# Designing a nanobody against quinol monooxygenase YgiN

The target was quinol monooxygenase YgiN from Pseudonocardia endophytica.

Target sequence: MVARYRTAPADADDVARLLVDYAPQVRDEPGCVSFVAARSPDDPASFVLLEHYRDQSAFDQHVNSEHYAAVARDKIRPLLTERAVEFYDTVE

Starting nanobody, numbered sequentially along the chain: QVQLVESGGGLVQAGGSLRLSCAASGSIADSYETGWYRQAPGKQRELVAAIDSYGGIRYADSVKGRFTLSRDNAKNTVYLQMNSLKPEDTAVYYCNVLSPLMYWGQGTQVTVSS

All structures and binding effects described here were inferred by computation, not observed in experiments.

## Step 1: L98Y

L98Y made for a much worse predicted binder than the starting design. Leu98, in the binder's CDR3, had packed against the target's Arg77 and Arg83. Tyrosine gave no reliable binding pose, perhaps because its rigid ring needed more room.

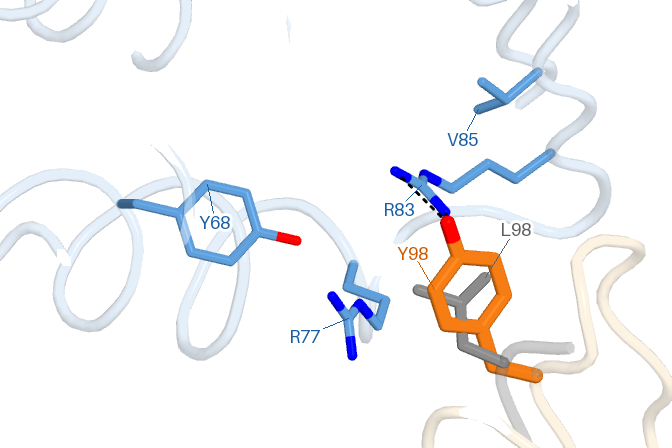
L98Y near the target's Tyr68, Arg77, Arg83 and Val85, with the old side chain gray, the new one orange and target residues blue. Only one of the repeated predictions is pictured each time, with dashes for its possible hydrogen bonds; the description keeps to bonds found in a majority of the models.

## Step 2: E33K

With E33K, predicted association was strongly disfavored relative to the starting design, still the current lead. Glu33 in CDR1 had formed salt bridges with the target's Arg73 and Arg77. The lysine variant could not be placed confidently, plausibly because reversing the charge turned attraction into repulsion.

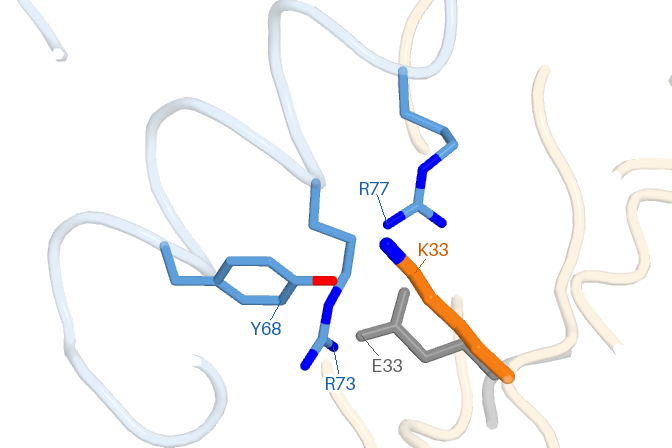
E33K overlaid on the earlier pose, with the target's Tyr68, Arg73 and Arg77.

## Step 3: L101R

Following L101R, predicted binding was enhanced, and this variant became the current lead. Both leucine and arginine at this CDR3 position packed against Ala84 on a target strand. Arginine's hydrocarbon stem can stand in for leucine, but the unchanged contact did not explain the gain.

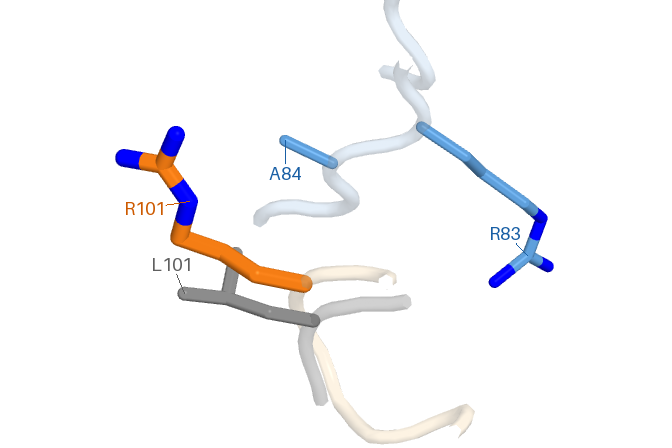
L101R beside the target's Arg83 and Ala84.

## Step 4: M102D

When M102D was introduced into the new lead, modelled binding weakened sharply. Met102 in CDR3 had rested against the target's Arg77, Leu80, Glu82 and Arg83, with a backbone hydrogen bond to Arg83. Aspartate yielded no dependable pose. Despite the nearby arginines, a short, charged side chain was probably a poor replacement for methionine's nonpolar surface.

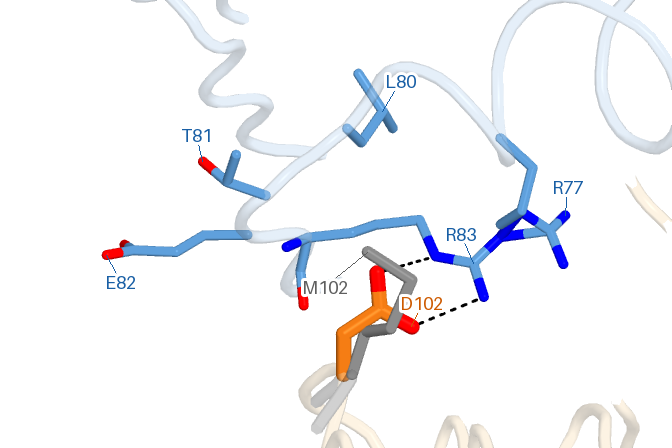
M102D with the target's Arg77 and Leu80 through Arg83.

## Step 5: R58G

R58G produced a far worse predicted binder. In the current lead, Arg58 of CDR2 formed a salt bridge with Asp74 on a target helix and packed against Arg73, despite lying near the positive charges of Arg73 and Arg77. Glycine removed the side chain behind both contacts, and the pose became uncertain.

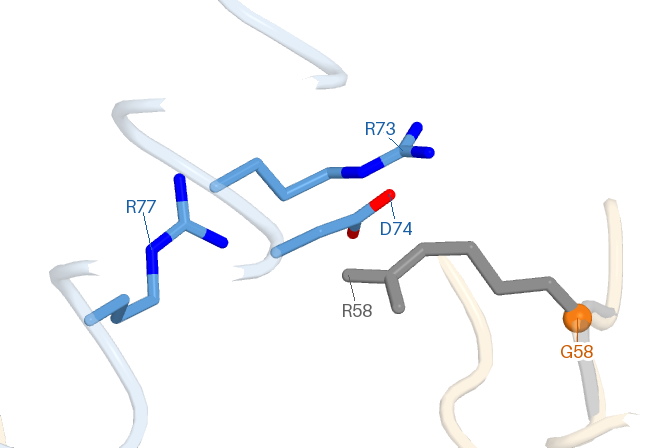
R58G overlaid on the earlier pose, with the target's Arg73, Asp74 and Arg77.

## Step 6: R58S

For the binder carrying R58S, computed association was heavily disfavored, and no trustworthy pose emerged. Serine can form hydrogen bonds, but it likely offered too little to replace arginine's contacts with the target's Arg73 and Asp74.

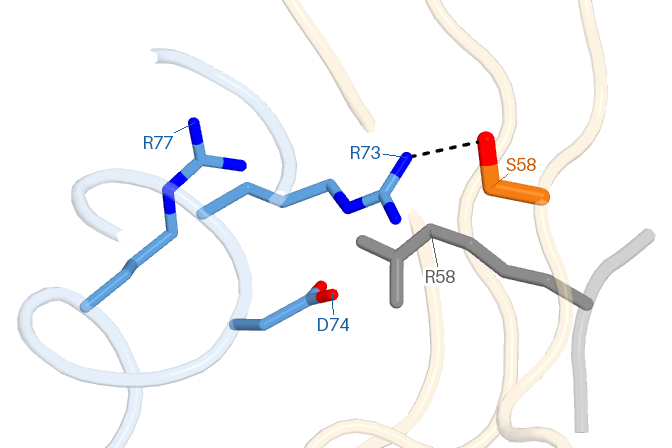
R58S beside the target's Arg73, Asp74 and Arg77.

## Step 7: R58K

After R58K, predicted binding was greatly reduced. Yet lysine kept both the salt bridge to the target's Asp74 and the packing against Arg73, whose like charge remained close. These contacts did not account for the loss, and a positive charge alone was apparently insufficient.

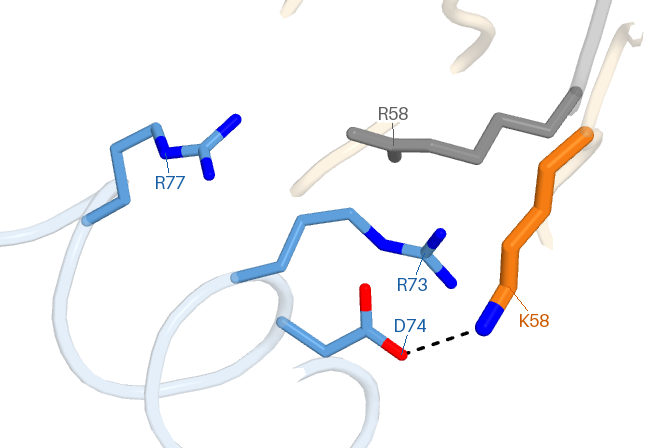
R58K with the target's Arg73, Asp74 and Arg77.

## Step 8: R58P

Introducing R58P weakened modelled binding severely and left the pose unresolved. Proline could not form a salt bridge with the target's Asp74, and its ring may also have strained the CDR2 backbone.

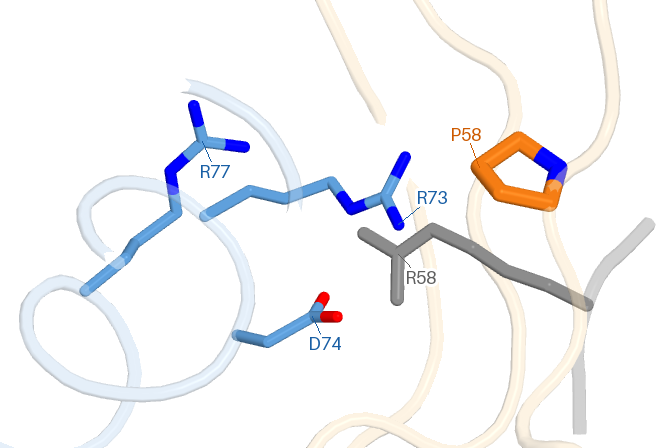
R58P near the target's Arg73, Asp74 and Arg77.

## Step 9: R58N

R58N made for a worse predicted binder, though the drop was smaller than with the earlier substitutions here. Asparagine still packed against the target's Arg73, shedding both the Asp74 salt bridge and the like-charge proximity.

Elsewhere, the binder's Glu33 gained packing against Arg73, Arg45 and Trp104 gained packing against Pro78, and Trp104 lost its contact with Thr81. This rearrangement may have softened the loss. Since asparagine fared better than lysine, the salt bridge alone could not explain the preferences at this position.

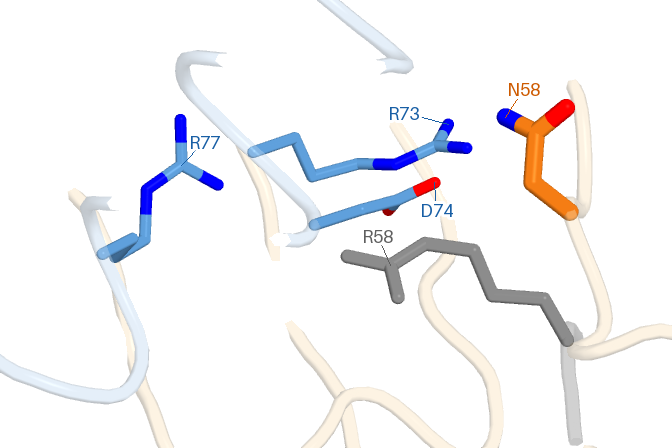
R58N alongside the target's Arg73, Asp74 and Arg77.

## Step 10: R58Y

With R58Y, predicted association fell far behind that of the current lead. An aromatic ring can stack on an arginine such as the target's Arg73, but no convincing pose appeared. Tyrosine lacked the charge to pair with Asp74 and may have fitted poorly.

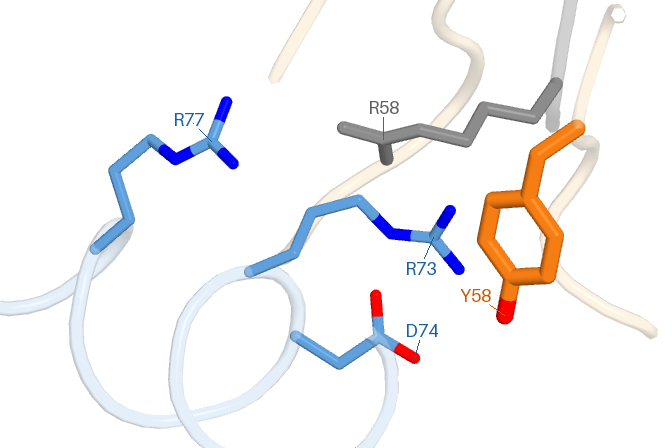
R58Y with the target's Arg73, Asp74 and Arg77.

## Step 11: R58L

Following R58L, computed binding was much reduced, with no well-defined pose. Leucine offered nonpolar bulk but no polar group, a likely mismatch for the target's charged patch of Arg73, Asp74 and Arg77.

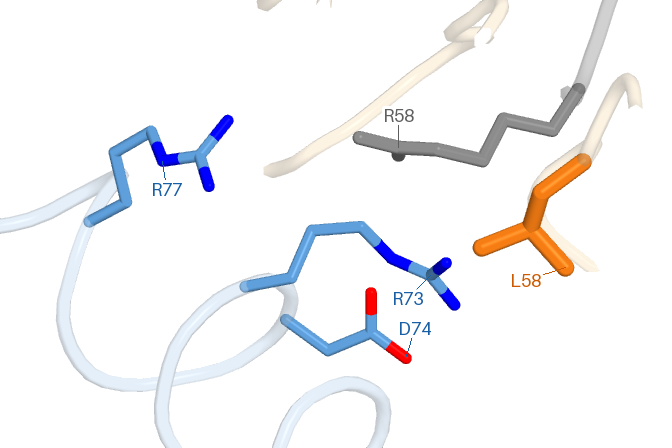
R58L beside the target's Arg73, Asp74 and Arg77.

## Step 12: L98F

When L98F was introduced, predicted binding weakened drastically. Leucine's packing against the target's Arg77 and Arg83 again gave way to an uncertain pose. Phenylalanine lacks tyrosine's hydroxyl, so the two results together pointed to the aromatic ring as the likely problem.

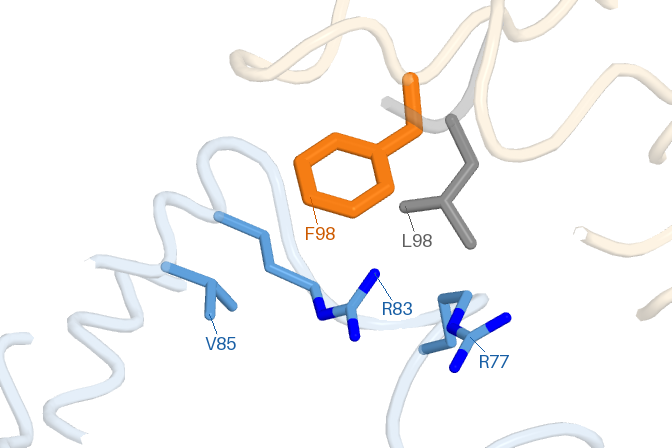
L98F near the target's Arg77, Arg83 and Val85.

## Step 13: P100L

P100L yielded a better predicted binder, which became the current lead and retained L101R. Pro100 in CDR3 had formed a backbone hydrogen bond with the target's Val85. Leucine preserved that bond and added packing against Phe87 in a target loop. The gain plausibly came from this new hydrophobic contact, although releasing proline's backbone constraint may also have helped.

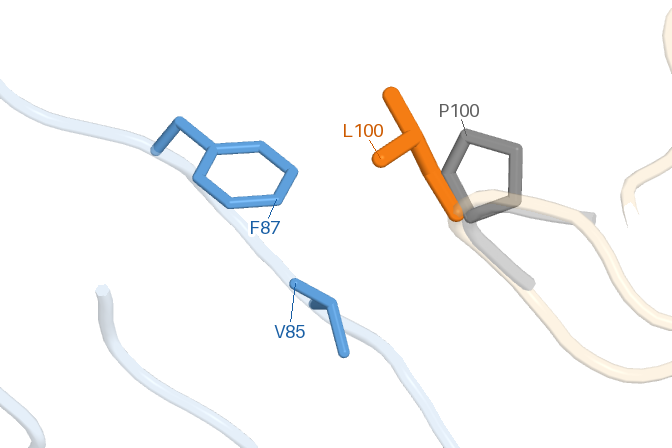
P100L with the target's Val85 and Phe87.

## Step 14: M102Q

For the binder carrying M102Q, modelled association was strongly disfavored relative to the new lead. Glutamine kept the backbone hydrogen bond and packing with the target's Arg83, and added a hydrogen bond to the backbone of Leu80. However, it lost methionine's packing against Arg77 and Leu80, suggesting that nonpolar contact was worth more here than an extra hydrogen bond.

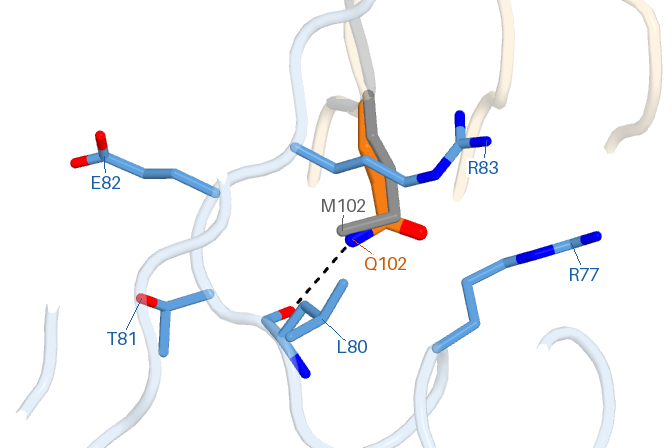
M102Q beside the target's Arg77 and Leu80 through Arg83.

## Step 15: E33S

After E33S, expected binding was sharply reduced. In the current lead, the binder's Glu33 formed a salt bridge with the target's Arg77. Short, neutral serine could not supply that interaction, and no reliable pose was found.

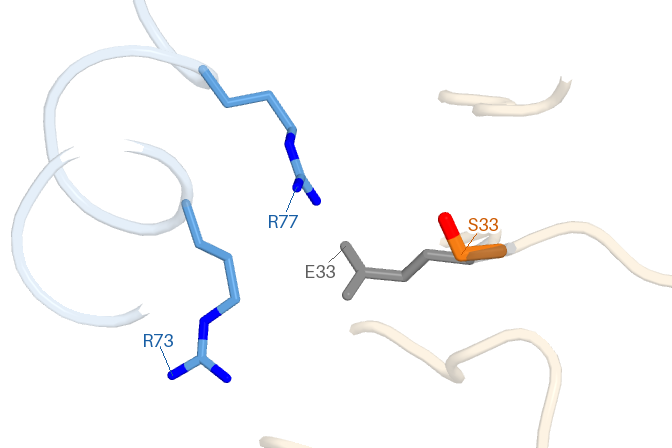
E33S overlaid on the earlier pose, with the target's Arg73 and Arg77.

## Step 16: R58L

Introducing R58L, this time into the lead containing Leu100, again weakened predicted binding greatly and left the pose in doubt. The added CDR3 packing apparently could not compensate for replacing the arginine that engaged the target's Arg73 and Asp74.

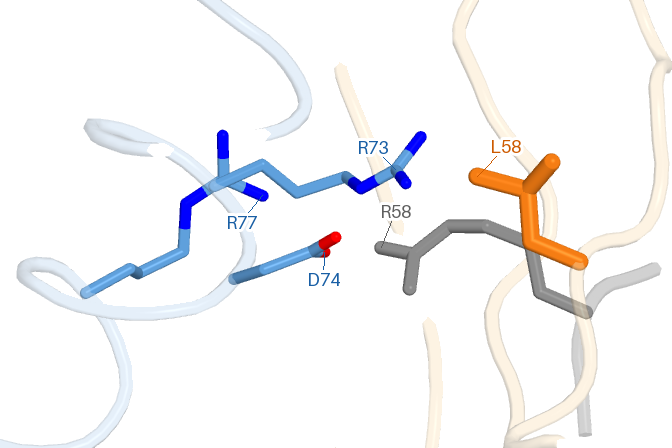
R58L near the target's Arg73, Asp74 and Arg77.

## Step 17: E33Q

E33Q made for a much worse predicted binder, without a dependable pose. Glutamine nearly matches glutamate in shape but has no charge. Together with the lysine and serine results, this suggested that the negative charge facing the target's Arg77 was what mattered.

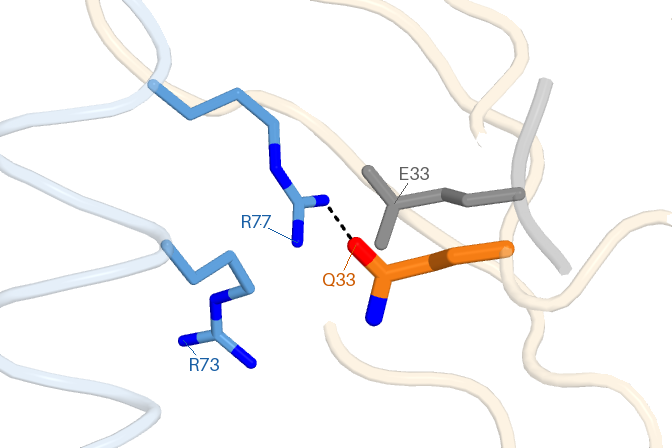
E33Q with the target's Arg73 and Arg77.

## Step 18: M102E

With M102E, computed association was heavily disfavored, and the binder could not be positioned with confidence. Glutamate is longer than aspartate but fared similarly, so length alone seemed not to be the issue. Like the other polar replacements, it probably could not reproduce methionine's packing against the target's Arg77, Leu80 and Arg83.

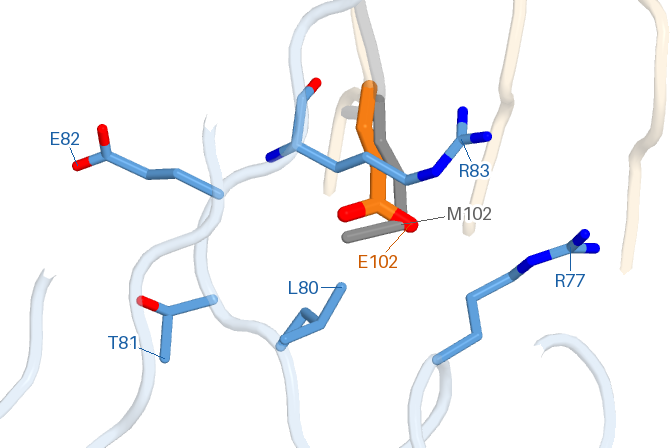
M102E overlaid on the earlier pose, with the target's Arg77 and Leu80 through Arg83.

## The resulting design

The best design carried L101R and P100L, both in CDR3. It was predicted to bind far better than the starting nanobody, with moderate confidence in the modelled interface.

Final sequence: QVQLVESGGGLVQAGGSLRLSCAASGSIADSYETGWYRQAPGKQRELVAAIDSYGGIRYADSVKGRFTLSRDNAKNTVYLQMNSLKPEDTAVYYCNVLSLRMYWGQGTQVTVSS

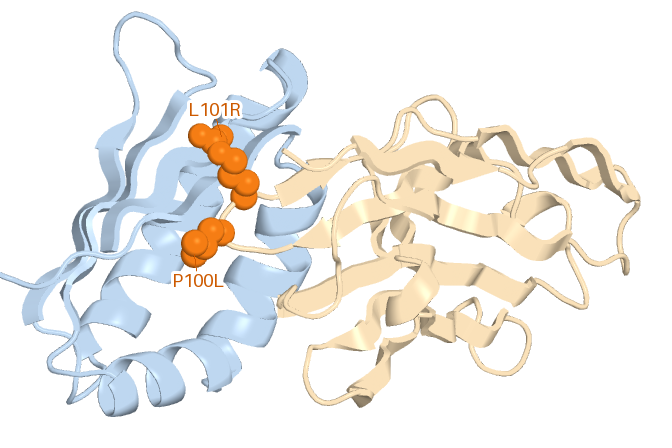
The whole final complex, with the target pale blue, the binder pale orange and the side chains that differ from the start as orange spheres.

## What this target wants from a binder

The predictions favored a CDR3 lying along the target's strand, with backbone hydrogen bonds from the binder's residues 100 and 102 to Val85 and Arg83. The preferred side chains were leucine at 98 against Arg83, leucine at 100 reaching Phe87, and flexible, nonpolar methionine at 102 against Arg77, Leu80 and Arg83. Arginine outperformed leucine at 101, beside Ala84, for reasons the contacts left unclear.

At the target's charged helix, the predictions favored negatively charged Glu33 opposite Arg77, and specifically arginine at 58 against Arg73 and Asp74.

The binder's framework completed the modelled interface, although none of these positions was varied. Tyr37 packed against the target's Pro78, Gln44 hydrogen-bonded to Asp11 and Asp14 and touched Leu79, Arg45 bonded to the backbone of Pro78 and Leu80, and Trp104 bonded to the Leu80 backbone and rested on Thr81.

The predictions argued against aromatic rings at binder position 98, polar or acidic side chains at 102, removing or reversing the charge at 33, and replacing Arg58, even with lysine.